Designing a minibinder against a phage tail protein

The target is a phage tail protein from Bacteroidota, and the sequence used here may be a single domain of it. Its binding site combines an aromatic loop with helical surfaces rich in positively charged side chains.

Target sequence: MKKENLPQDESALKNVTREVCYVKNNDGKYEKGLSSGWQVKADALSEAWEEIYRKAEEAAEEVTKNTKSPIYFFMIVNLMDIPTLSGYTGFWMITIKRHFKPGVFKKLSDRKLEKYASAFKISIEELKQFNGADFNQYIKN

Starting design, a helical minibinder of 65 residues: DDEEIMRLMEELEEALENKDKFKNSSEIRYEYRELKREFKKVPEDNELYDNAEDLIEWAEEFLAQ

This is the structural model for those sequences.
Amino acid sequence: MKKENLPQDESALKNVTREVCYVKNNDGKYEKGLSSGWQVKADALSEAWEEIYRKAEEAAEEVTKNTKSPIYFFMIVNLMDIPTLSGYTGFWMITIKRHFKPGVFKKLSDRKLEKYASAFKISIEELKQFNGADFNQYIKN
Amino acid sequence: DDEEIMRLMEELEEALENKDKFKNSSEIRYEYRELKREFKKVPEDNELYDNAEDLIEWAEEFLAQ
């Protein structure tokens, strides 16, 4: 019983009622593929995706309400924290926190914006123009 | 010269983070003036340029209150 590694479902339908399977499987590699083990993995991925979506939605709303800058949103959807973003951009962590303020963001030069755009793998125009709308397009799979 | 700029940046940053009202304004003004004087010598391609500029802007916002 042990390691999980089953992709295993011959059925295209992921049916939770197929308990037969195996979820204790974290578990077997062999067994019945449409197993509970596969279902547990699918459920965990769905929950992780929903949490990512929820955080992105909250961050986008803060941009729309002008309580955070686009830098904050793009950090969240790129699954970065402030230390990581500091490493990519060369800005000090306290500087990055200041750049979350919309008033500070509006004054940032293109040179500074390009450092964020490069870290987020977007253009500086995408960074400047983001207003919270259509945020789904930036959520990574 | 980069060492002096870095030292001044650290001093100003510490002063700006300290929320003790009785010390902040004078210390911030002193460190701001020192950093701004040295910053005039820093070219835009210096790796400290953007962080130094941001600290100067932060100090200016504080001092304008």

Every structure and outcome below is predicted, and none rests on a binding measurement.

The target contributes G90, F91, W92 and K101 from loops, and I94, T95, R98, H99, R111, K112 and K115 from helices. Throughout, residues numbered 90 or above are the target's, and lower numbers are the binder's. The binder meets the site with helices 1 and 3. Each mutant is made from the best design so far, the incumbent, and compared with it.

The first mutant is E13Y in helix 1, where the glutamate lies against target W92 and I94. Predicted affinity stays about level, and the starting design remains the incumbent. The tyrosine touches only I94, while binder N51 gains a hydrogen bond to T95, so loss and gain may cancel.

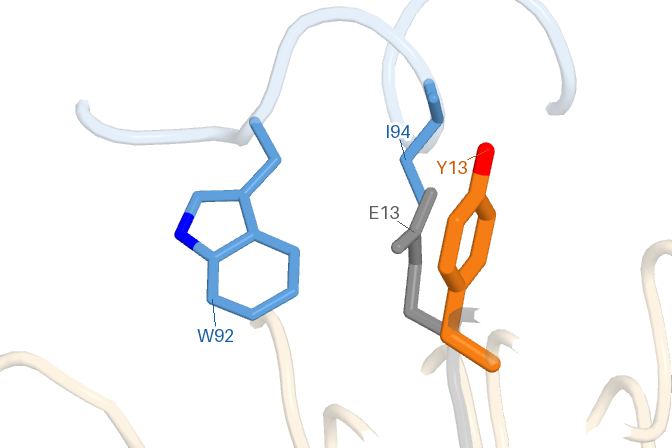
E13Y, with the old side chain in gray, the new one in orange, and target W92 and I94 in blue. These views use one predicted model apiece and draw its polar contacts as dashes; a bond that most other predictions lack is treated as absent in the text.

D54W replaces a helix 3 aspartate that touches T95, forms a salt bridge with R98 and hydrogen-bonds to H99. The mutant is far less likely to bind, by the model. It cannot be placed reliably on the target, plausibly because a bulky, uncharged ring cannot serve these polar partners.

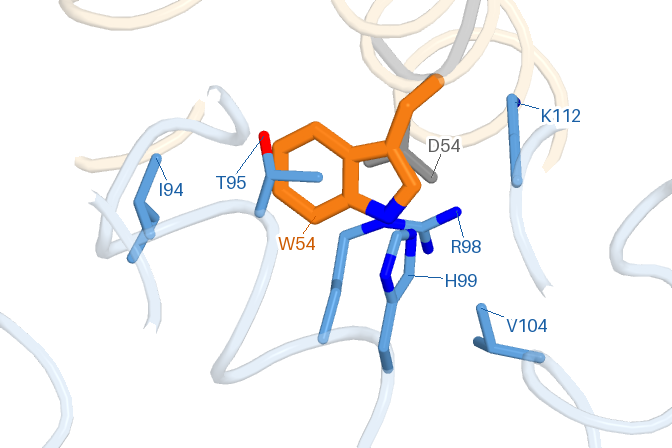
D54W laid onto the earlier design's pose, with target I94, T95, R98, H99, V104 and K112.

D54Y changes the same aspartate and comes with W58D, which replaces a helix 3 tryptophan resting on I94 and R98. Predicted affinity falls steeply. No dependable complex emerges. Losing the polar contacts of D54 may be enough to explain this, but the share of each substitution is unknown.

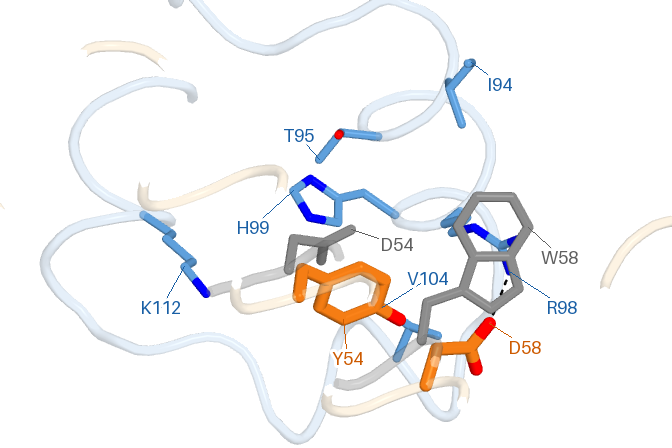
D54Y and W58D, with target I94, T95, R98, H99, V104 and K112.

E13K reverses the charge of the glutamate beside W92 and I94. The substitution is computed to be favorable, and this mutant becomes the incumbent. Lysine touches the same residues, so the contacts do not explain the gain, although its long hydrocarbon stem may suit these nonpolar neighbors.

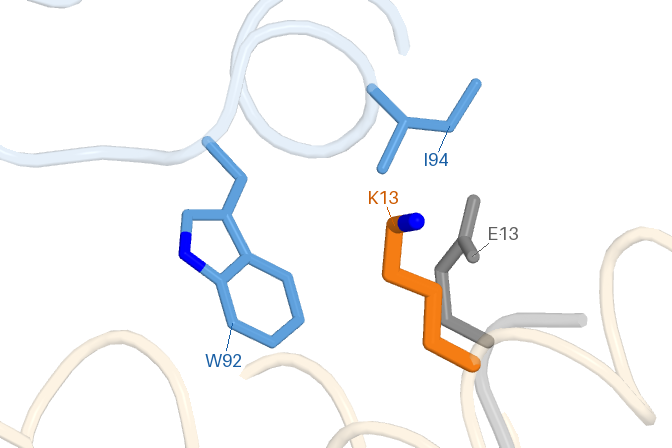
E13K beside target W92 and I94.

Next is D54T. In this incumbent, the aspartate touches T95 and H99, hydrogen-bonds to the latter, and pairs with both R98 and K112. The mutant is expected to be a much weaker binder. Threonine keeps only the T95 contact, and binder E57 loses its salt bridge to K112. A neutral hydroxyl apparently cannot replace a carboxylate among these basic residues.

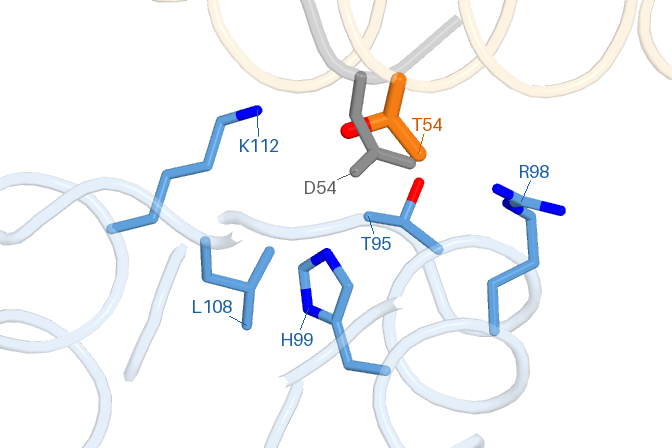
D54T with target T95, R98, H99, L108 and K112.

L16V shortens a helix 1 leucine that has no consistent contact with the target. Predicted affinity falls. Valine makes no lasting contact either, so the interface offers no direct explanation. Its branched beta carbon suits helices less well, which might unsettle the binder's own fold.

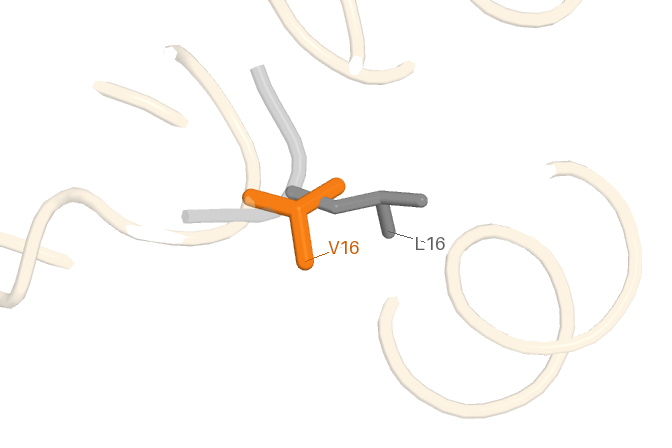
L16V, with no target residue close enough to draw.

D54Q and E57Q replace two helix 3 acids that each pair with R98 and K112, with D54 also contacting T95 and H99. Together they are computed to be strongly unfavorable. The bound arrangement is uncertain. Glutamine can hydrogen-bond but cannot form salt bridges, so lost charge is a likely cause, though neither position can be singled out.

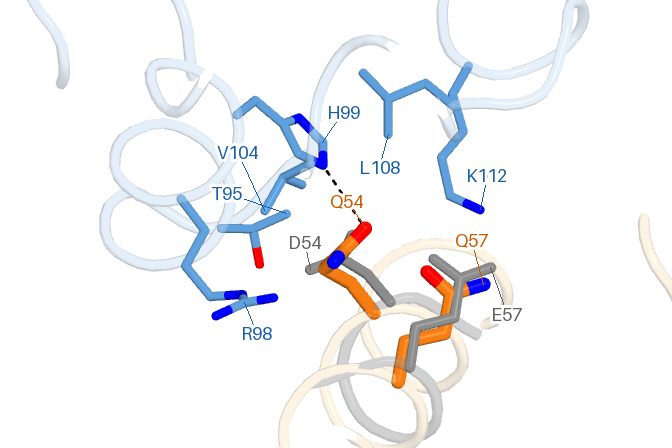
D54Q and E57Q with target T95, R98, H99, V104, L108 and K112.

E17D shortens a helix 1 glutamate that only grazes I94. Predicted affinity hardly moves, and the substitution is not kept. The aspartate settles against I94, but a short, charged side chain probably gains little from a nonpolar partner.

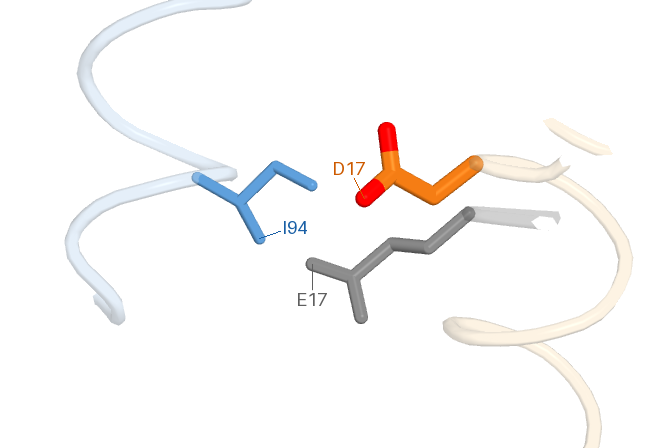
E17D beside target I94.

N51I alters a helix 3 asparagine that hydrogen-bonds to the backbone of G90 and W92 while lying against F91 and W92. By the model, this mutant is less likely to bind. Isoleucine retains the aromatic contacts but loses the hydrogen bonds, suggesting that this loop needs a polar partner for its backbone as well as cover for its rings.

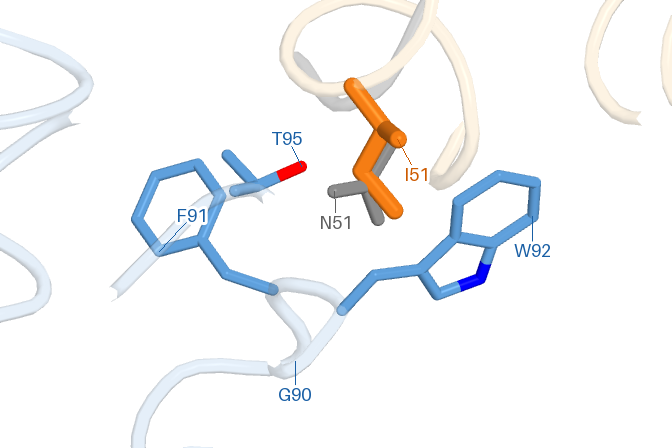
N51I with target G90, F91, W92 and T95.

K13R exchanges the lysine on W92 and I94 for another basic residue. The change is computed to be roughly neutral, so lysine stays. Arginine touches only W92, which suggests that contact with I94 is not essential from this position.

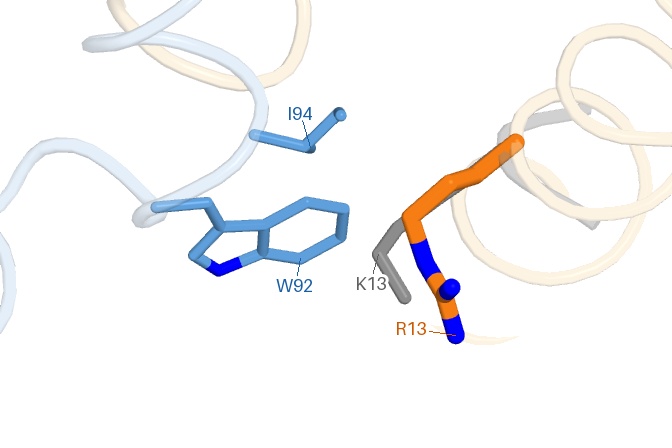
K13R beside target W92 and I94.

D50F replaces a helix 3 aspartate that forms salt bridges with R111 and K115 and leans on K112 and K115. The mutant is expected to bind about as well as the incumbent, which stands. The ring lies against all three residues, and binder E44 gains a salt bridge to R111. These contacts may offset the lost charge pairs, since lysine and arginine have nonpolar stems that a ring can cover.

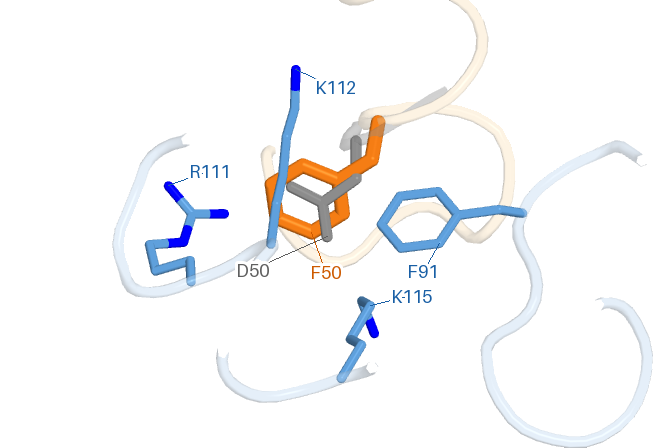
D50F with target F91, R111, K112 and K115.

M6L changes a helix 1 methionine touching W92, and its companion E57F replaces the glutamate paired with R98 and K112. Predicted affinity rises, and both substitutions pass into the new incumbent. Leucine still meets W92, while phenylalanine merely brushes R98 and K112. Leucine might fit the tryptophan better, but the contacts do not account for the gain, and neither substitution can be credited alone.

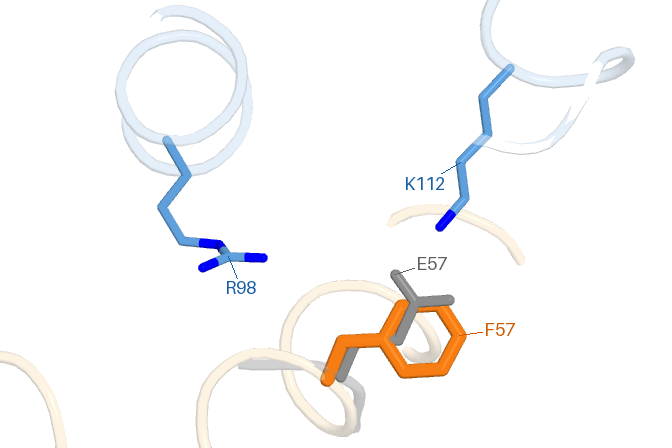
E57F with target R98 and K112.

E10L replaces a helix 1 glutamate at the edge of W92, together with D54N at the aspartate engaging T95, R98 and H99. A weaker binder is expected. Leucine makes fuller contact with W92, and asparagine hydrogen-bonds to T95 and R98 but lacks the salt bridge and the H99 bond. Elsewhere, binder N51 gains a hydrogen bond to T95 and binder E44 loses a backbone hydrogen bond to R111. The missing charge at 54 is a plausible cause, though it is not isolated here.

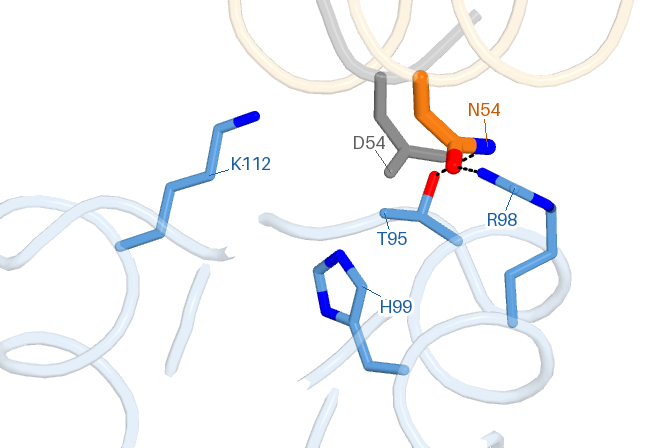
D54N with target T95, R98, H99 and K112.

R37E reverses a charge on helix 2, where the arginine makes no stable contact with the target. Predicted affinity is essentially unchanged, and the incumbent stays. The glutamate also stays clear of the site, probably too far away for its charge to matter.

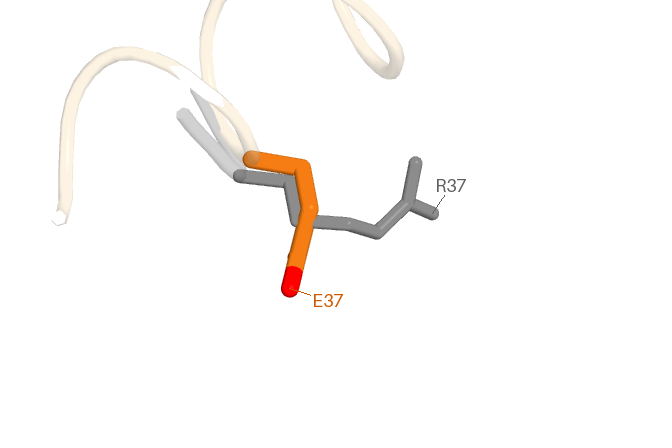
R37E, with no target residue near enough to show.

M9N replaces a helix 1 methionine lying on W92, while D50P replaces the aspartate that pairs with R111 and K115 and touches K112. The model makes this mutant much less likely to bind. It yields no trustworthy placement. Asparagine is a poor source of nonpolar contact and proline can distort a helix, so either or both could be responsible.

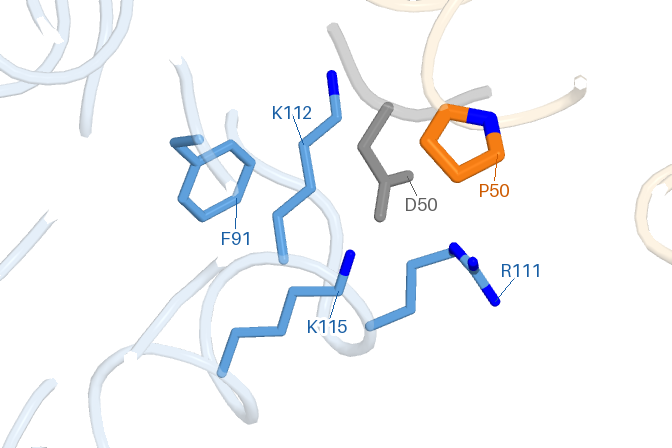
D50P laid onto the earlier design's pose, with target F91, R111, K112 and K115.

W58A cuts the tryptophan on I94 and R98 down to a methyl group. The mutant is expected to be a stronger binder and becomes the incumbent. Alanine still touches R98, binder L55 now reaches I94, and binder E61 adds a salt bridge to K101. Removing the large ring may let helix 3 sit more snugly against the target.

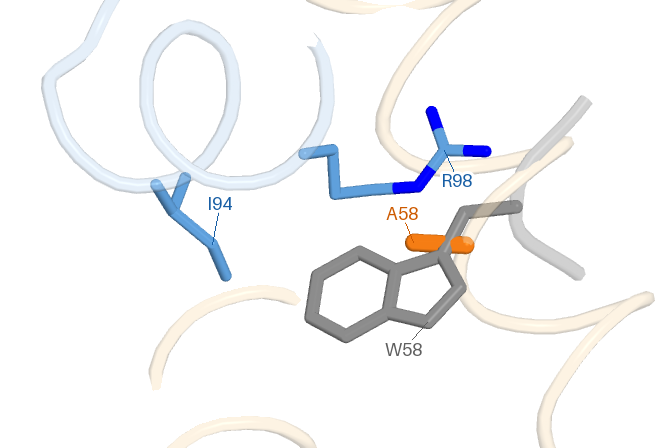
W58A beside target I94 and R98.

E61R reverses the charge of the helix 3 glutamate paired with R98 and K101. Predicted affinity falls sharply. The model finds no convincing bound arrangement, probably because attraction to these basic residues turns into repulsion.

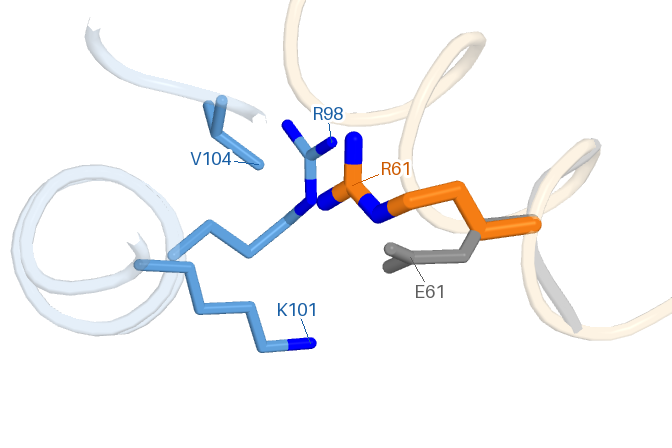
E61R laid onto the earlier design's pose, with target R98, K101 and V104.

The best design overall carries M6L, E13K, E57F and W58A. It is expected to be a far stronger binder than the starting design, and its interface is predicted with confidence.

Final sequence: DDEEILRLMEELKEALENKDKFKNSSEIRYEYRELKREFKKVPEDNELYDNAEDLIFAAEEFLAQ

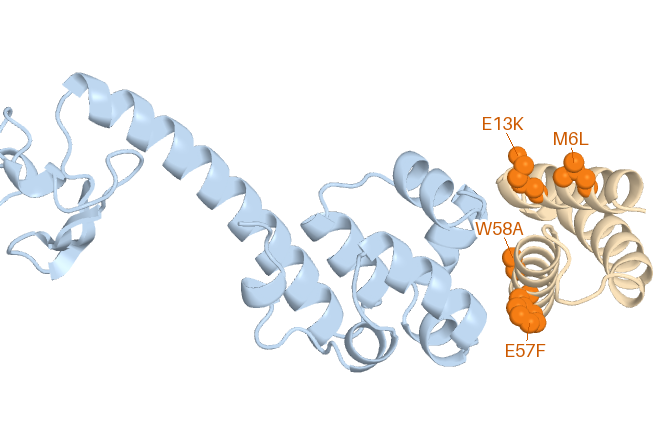
The final complex, with the target in pale blue, the binder in pale orange, and side chains that differ from the start as orange spheres.

The predictions favor a binder that covers target W92 and I94 with hydrocarbon. Binder L6, M9, L16 and L55 supply it, helped by E10 and K13, presumably through their stems. Lysine and arginine do about equally well at 13, while leucine is preferred to valine at 16. Beside this patch, asparagine is favored at 51, where it bonds to the backbone of the target loop.

On the basic surface, the predictions favor acids at particular places: aspartate at 54, facing R98 and H99, and glutamate at 61, facing R98 and K101. Between them, a small alanine at 58 is preferred to tryptophan. Binder D50 and E53 add salt bridges, but not every acid is needed, since phenylalanine is tolerated at 50 and, alongside M6L, at 57. The changes to avoid, by the model, are replacing D54, putting a positive charge at 61, removing the hydrogen bonds of N51, and combining asparagine at 9 with proline at 50.